Substitutions in a minibinder against a bacterial lipopolysaccharide-assembly protein

The binder covered a mixed surface on its target, a bacterial lipopolysaccharide-assembly protein: an N-terminal helix and the serine-rich loop after it, a patch of strands, and the last helix with its short tail ending in tryptophan. The binder was an 84-residue helical minibinder. All structures and binding outcomes here came from computation, not experiment.

Target sequence: MKKSSIALFILIIVQSCSWYSFSGTSIAPDVKSITIDYIQNRAMRVNPSLSNTLTEALKDKYKKLTSLRLDPSNGDLFIEGDIVAYETTSLAVTAQEVASQNRLTITIKIKFTNNKYPKENFEKTYAQFMDYPSTSSLDQVEARLVDAIVEKLVEDVFNATVANW

Starting binder: AARVLMMFAQLYAAASSEEARREIIELARSFLRTRARRERVEEALERSDSSEEQERYFEELSRINEISMRHFDRYLELQARVLQ

Co-folded model of the target and the binder:
């Protein structure tokens, strides 16, 4: 490889990195703000705090890891969505284990809009889960499970919208 | 994947120690393996018409997403060390 080819390659890399942001995200420099709508509950089963917990966790993630300004209504980026499922299921166990595991699954549908770059728009469903022993009732563990699931969902949405990892 | 690879290249160029450069390369390798695995599982999920099979792919994607976010977190840690 010739020295001039290496120099050209390095120059291309430097020019391409103009989109690099503080937090390792891929946010164009003319994108300055984000609106995160309240995530509505559309699930038949309701955890009464889930909508607020999820919405605030999303806002906190973008506030902490990006330089985007949270705008209540007119952001360059828009996140809208619904909680579409809040369900428990039983998991099979081996014949030697009398106790089974249960799974709490939370499913959300997200609509992402980039008003500056509409090609980045998408709608996608995200689901995350946590398992817990069947010897525990959901009431006993629910708050801890929900917090963990919300963190995973927020990471999924953050990655899909601005990190792209 | 190209944007993240460019971020790795930029951080590699900014690194002043061989230790940091090695860590950046190893993280980039792990990132590429994970992206390839995600692509294959996403394609398989798209073609699947069995609900049992779709559930297994969904669980695999959940694990892959956790790995991807660990890569993002490790990149930020490396970036802070390299640039500070």

At the start, binder helix 3 ran across the target's strands and last helix to the serine-rich loop, while helix 1 reached the target's N-terminal region. Binder residues V4, M7, F8, F31, H71, F72 and Y75 surrounded the target's terminal W165. Each candidate was made from, and compared with, the best design so far, called the template.

1. H71R, in helix 3, made the modelled interaction far weaker. The histidine had rested against target W165, and with arginine the binder could not be placed reliably on the target. A longer, charged side chain may have fitted poorly where a compact ring had met the tryptophan.

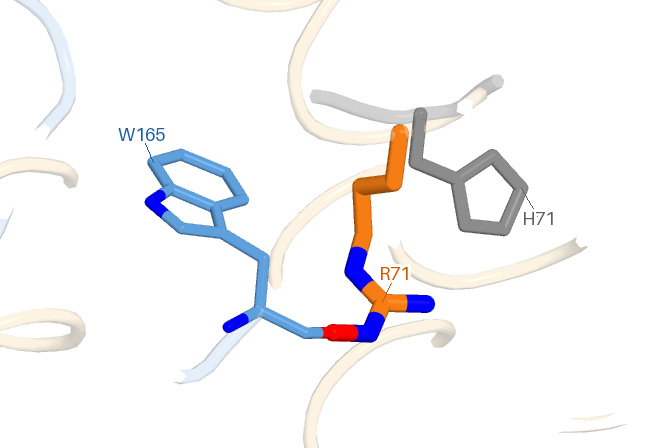
H71R beside target W165, with the old side chain in gray, the new one in orange and target residues in blue. Only one of the repeated predictions is pictured each time, with dashes for its possible hydrogen bonds; the description keeps to bonds found in a majority of the models.

2. With M7S in helix 1, the candidate was predicted to bind far worse. Methionine had lain against target G24 and W165, spanning the loop and the tail. No dependable binding arrangement emerged for the candidate, but a small, polar serine probably could not fill that space.

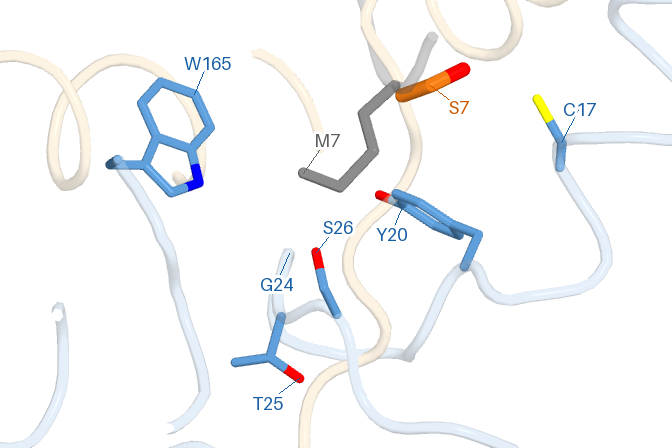
M7S, with the candidate laid onto the template's pose, near target C17, Y20, G24, T25, S26 and W165.

3. A9H, also in helix 1, gave a poorer predicted binder. Alanine's methyl group had touched target I13, whereas histidine made no consistent contact with the target. The larger, more polar ring was perhaps a poor partner for that aliphatic side chain.

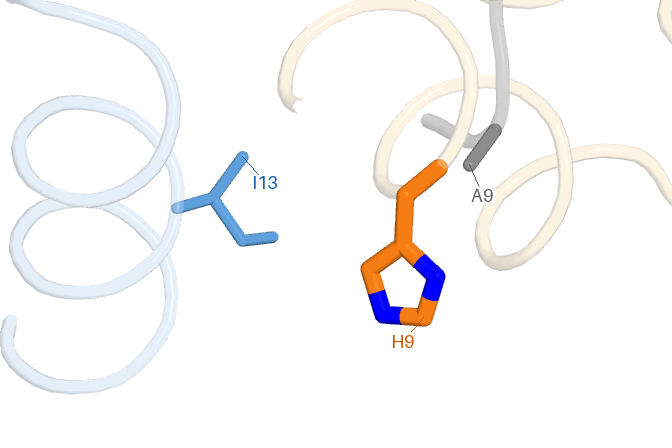
A9H and target I13.

4. Combining V4L in helix 1 with Y75L in helix 3 was expected to hurt greatly. Both original residues had touched target W165, and the tyrosine had also covered target G24. The candidate's position on the target was uncertain. Extra bulk at position 4 or loss of the flat ring at 75 could have been responsible, and neither was tried alone.

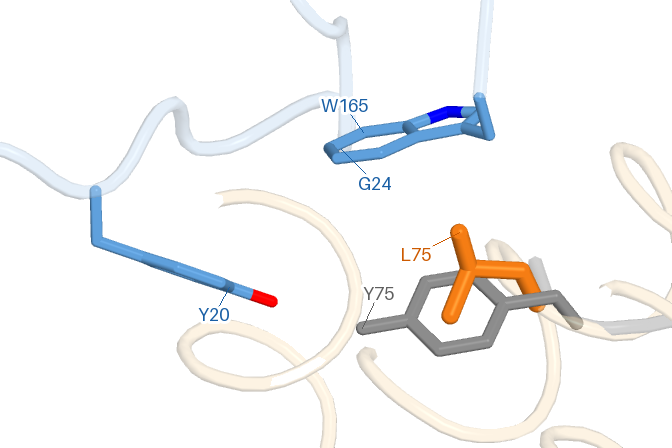
Y75L with target Y20, G24 and W165.

5. F8I in helix 1 and F58Y in helix 3 together made the modelled interaction stronger. Isoleucine kept the contact with target W165, and binder L27 now reached that tryptophan too, so the smaller side chain may have let its neighbours settle more closely. Y58 stayed on target A127 but lacked the phenylalanine's contact with target F129. Neither substitution could be credited separately, and both were carried forward into the new template.

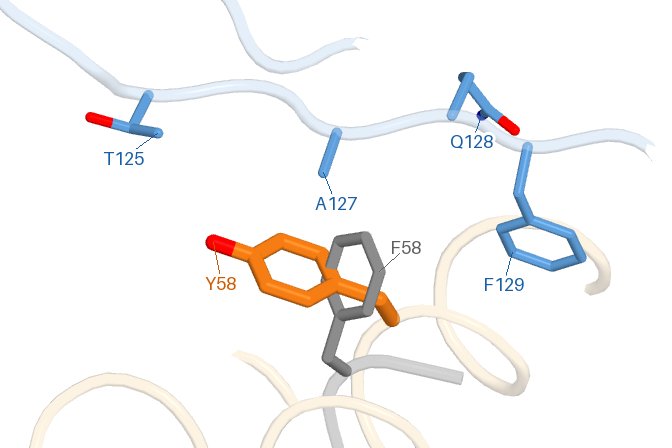
F58Y beside target T125, A127, Q128 and F129.

6. The candidate with A9G in helix 1 and M69G in helix 3 was a far poorer predicted binder. Position 9 had no consistent target contact in either this template or the candidate. M69 had lain across target E155 and N159, and glycine lost that packing. Binder R3 also lost its hydrogen bond to the backbone of target S26, while gaining packing against target E120. The missing methionine was the more visible cause, although either glycine could have destabilized its helix.

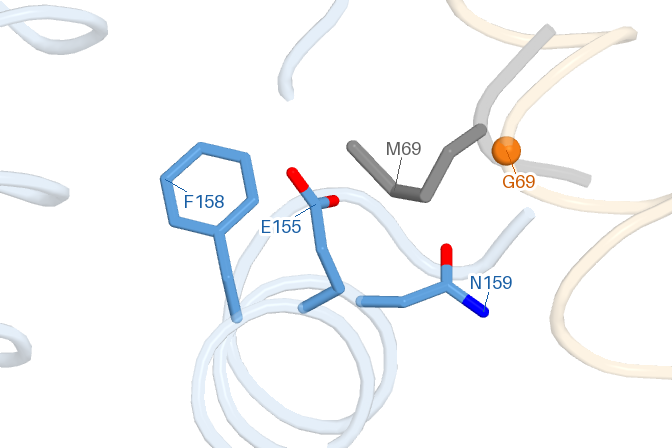
M69G facing target E155, F158 and N159.

7. E59A, in helix 3, left predicted binding about the same. Glutamate had touched target R103 and F129 and formed a salt bridge with the arginine, while alanine kept only the F129 contact. The salt bridge apparently added little, as is common for charge pairs exposed to water. The template kept E59.

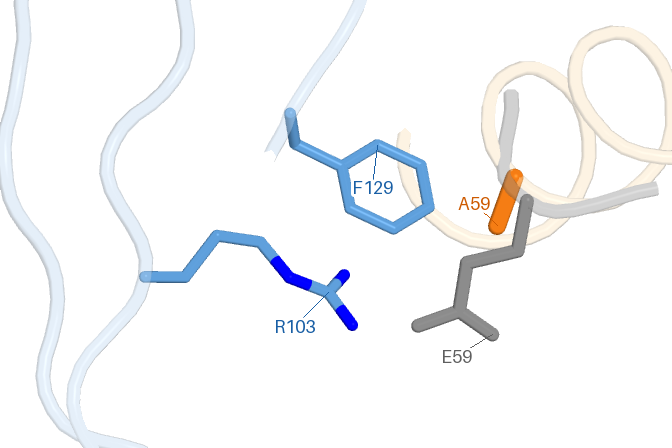
E59A with target R103 and F129.

8. Q79H, late in helix 3, barely changed the modelled interaction. Glutamine had leaned on target F22 and hydrogen-bonded to its backbone. Histidine preserved the packing without the bond, suggesting that the bond was dispensable. The substitution was not adopted.

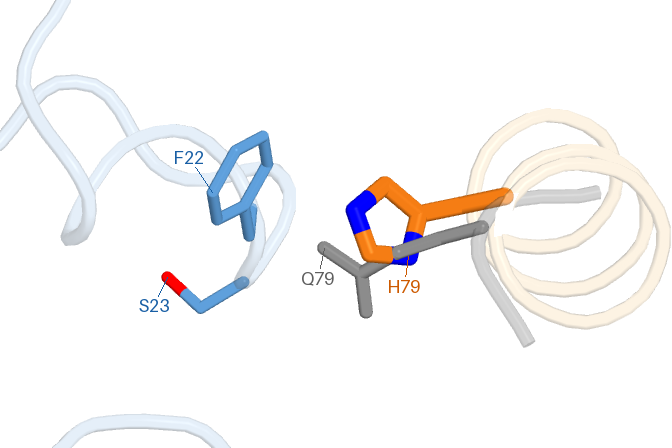
Q79H near target F22 and S23.

9. With E55R and Q79K, both in helix 3, the candidate was predicted to bind about as well as the template. E55R replaced a salt bridge to target R103 with a close approach of positive charges, and K79 kept both the packing and the backbone hydrogen bond at target F22. Unless the lysine masked a penalty, charge pairing with R103 again seemed unimportant. Neither substitution was kept.

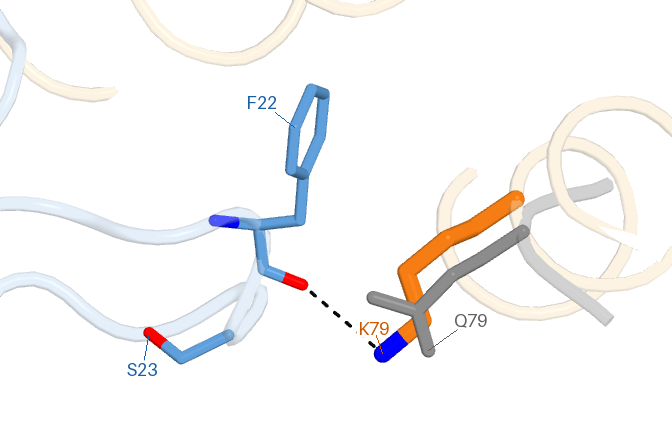
Q79K near target F22 and S23.

10. R35N, in helix 2, weakened the modelled interaction. Arginine had hydrogen-bonded to the backbone of target N164, and asparagine, probably too short, found no lasting contact. Binder R3 switched to the backbones of target A163 and N164, giving up its hydrogen bond to S26 and its salt bridge to E120. The salt bridge between binder E42 and target K124 also disappeared.

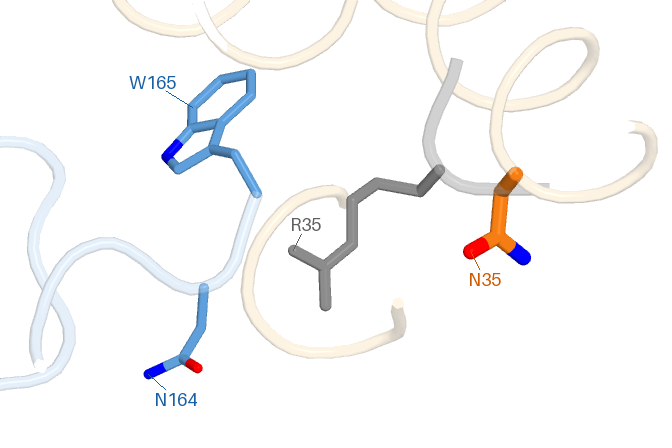
R35N with target N164 and W165.

11. M6A in helix 1 plus S62R in helix 3 was expected to hurt. M6 had covered target I13, S16 and C17, whereas alanine only grazed Y20. R62 stayed against target F129 but exchanged serine's hydrogen bond with Q128 for one to the A127 backbone. Elsewhere, binder R3 and E42 lost their salt bridges, and binder D73 came near the similarly charged target E155. Lost nonpolar packing, a shift forced by the bulky arginine, or both could explain the result.

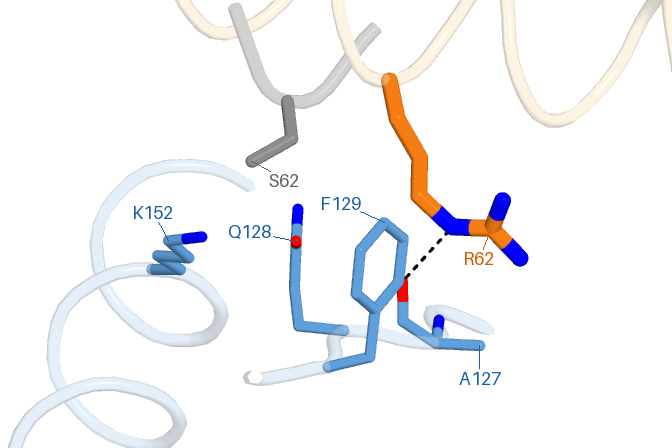
S62R among target A127, Q128, F129 and K152.

12. At the same positions, M6W and S62I made a far poorer predicted binder. Tryptophan still touched target I13 and C17, but not S16. Isoleucine sat against target Q128 and F129 without serine's hydrogen bond. Binder R3 lost its bond to the target S26 backbone, and binder E42 its salt bridge. Both candidates that enlarged position 62 fared badly, hinting that a small polar residue suited it, but both also changed M6.

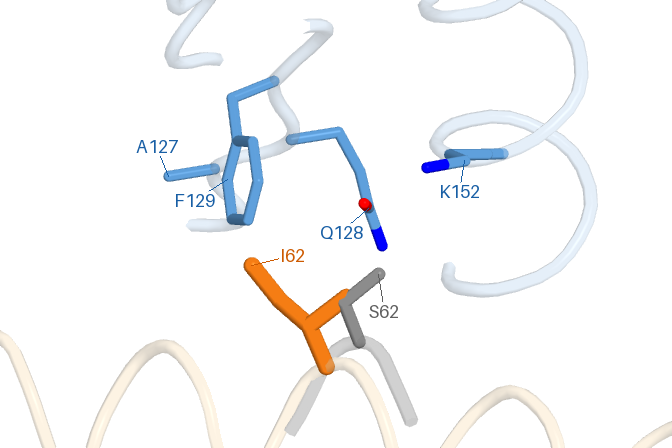
S62I among target A127, Q128, F129 and K152.

13. F31R, in helix 2, produced a better predicted binder. Phenylalanine had simply rested on target W165. Arginine kept that contact and added a hydrogen bond to the backbone of target N164, probably benefiting from a side chain that can both lie along a ring and donate to a carbonyl. Binder Q10 also gained contact with target I13, while binder F72 lost contact with target T25. F31R joined F8I and F58Y in the template.

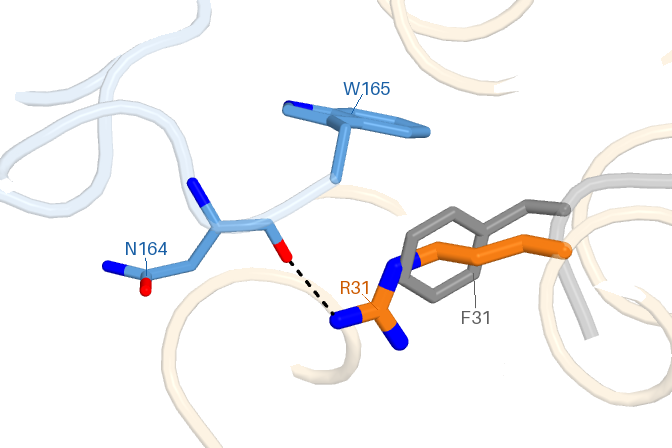
F31R beside target N164 and W165.

14. R3K in helix 1 with R31E in helix 2 made the modelled interaction far weaker. R3 had touched target S26 and paired with E120, while R31 had engaged target N164 and W165. The candidate had no trustworthy placement from which to read new contacts. Lysine preserved the charge at position 3, but a negative glutamate could not donate arginine's hydrogen bond and might have been repelled by the target's terminal carboxylate. That made R31E the likelier cause, though it was not isolated.

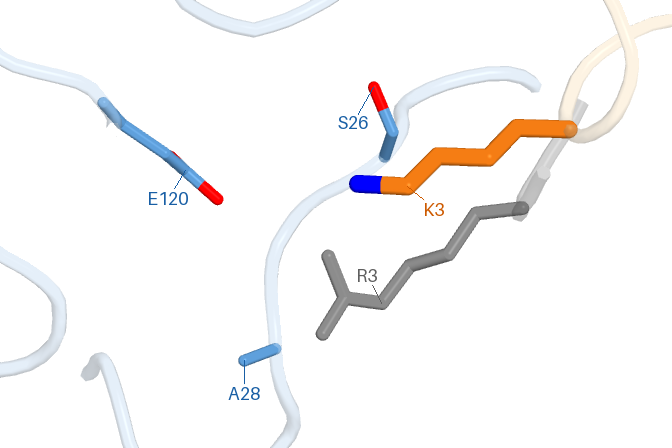
R3K with target S26, A28 and E120.

15. The candidate carrying M7Q in helix 1 and L83W at the end of helix 3 was predicted to bind worse. In this template, M7 lay along target S21, G24, T25 and S26. Glutamine touched target Y20 and G24 and hydrogen-bonded to the S21 and T25 backbones. W83 only brushed target F22, where leucine had packed, and binder R35 lost its bond to target N164. The new hydrogen bonds seemingly did not repay these losses.

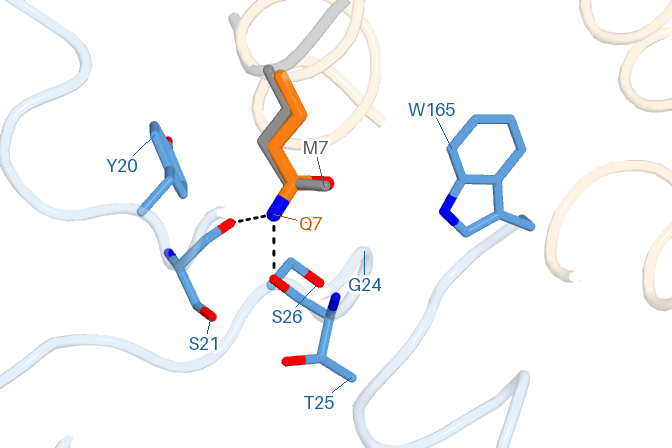
M7Q amid target Y20, S21, G24, T25, S26 and W165.

16. M69T and Q79M, both in helix 3, were expected to hurt severely. Threonine hardly reached target E155 and no longer met N159. M79 kept the packing on target F22 without the backbone hydrogen bond. Since Q79H had lost that bond with little effect, M69T was the stronger suspect: threonine is short, branched and less comfortable in a helix than methionine.

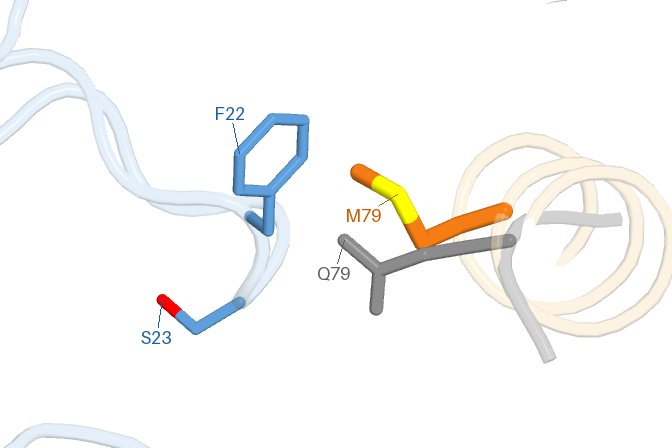
Q79M near target F22 and S23.

17. With M7I in helix 1 and R35L in helix 2, the modelled interaction got weaker. Of methionine's partners on the target loop, isoleucine retained only G24. Leucine could not replace arginine's hydrogen bond to target N164 and made no stable contact. As with R35N, binder R3 gave up its salt bridge to target E120 and bonded to the A163 and N164 backbones, apparently without making up the loss. Either substitution could have contributed.

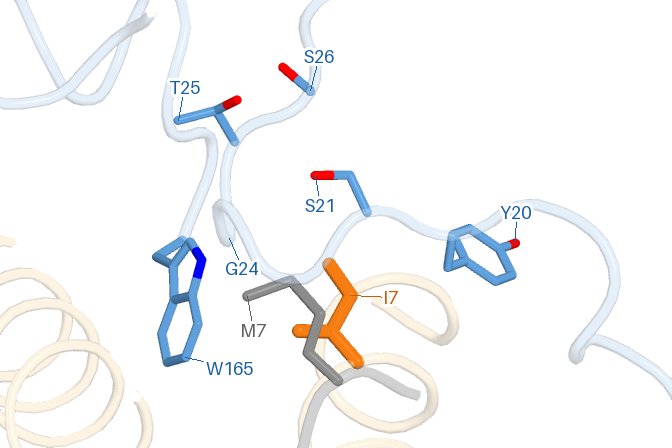
M7I amid target Y20, S21, G24, T25, S26 and W165.

The best design overall was candidate 13, carrying F8I, F31R and F58Y. It was predicted to bind far better than the starting binder, and its interface was modelled with confidence.

Final binder: AARVLMMIAQLYAAASSEEARREIIELARSRLRTRARRERVEEALERSDSSEEQERYYEELSRINEISMRHFDRYLELQARVLQ

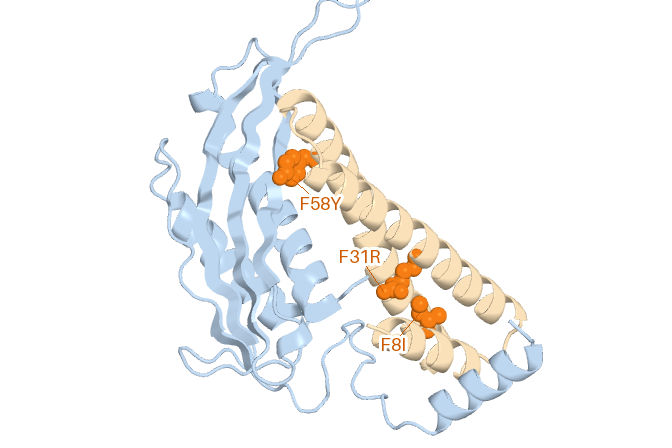
The final complex, with the target in pale blue, the binder in pale orange and the side chains changed by F8I, F31R and F58Y as orange spheres.

The predictions favored a binder that enclosed target W165 with aliphatic and ring-bearing side chains (V4, I8, L27, H71, F72 and Y75) and reached the backbone of target N164 with long hydrogen-bond donors (R31 and R35). They also favored flexible, nonpolar methionine at binder position 7 against the target's serine-rich loop. On the less direct evidence of paired substitutions, they preferred methionine at 69 against the target's last helix and at 6 against target I13, with a small polar residue at 62 beside target Q128.

Binder positions 55, 59 and 79 looked tolerant, and salt bridges to target R103 seemed to add little to predicted binding. The changes to avoid, according to the predictions, were shortening the interface methionines or R35, putting a negative charge at 31, placing histidine at 9, and replacing the ring at 71 or, less certainly, at 75.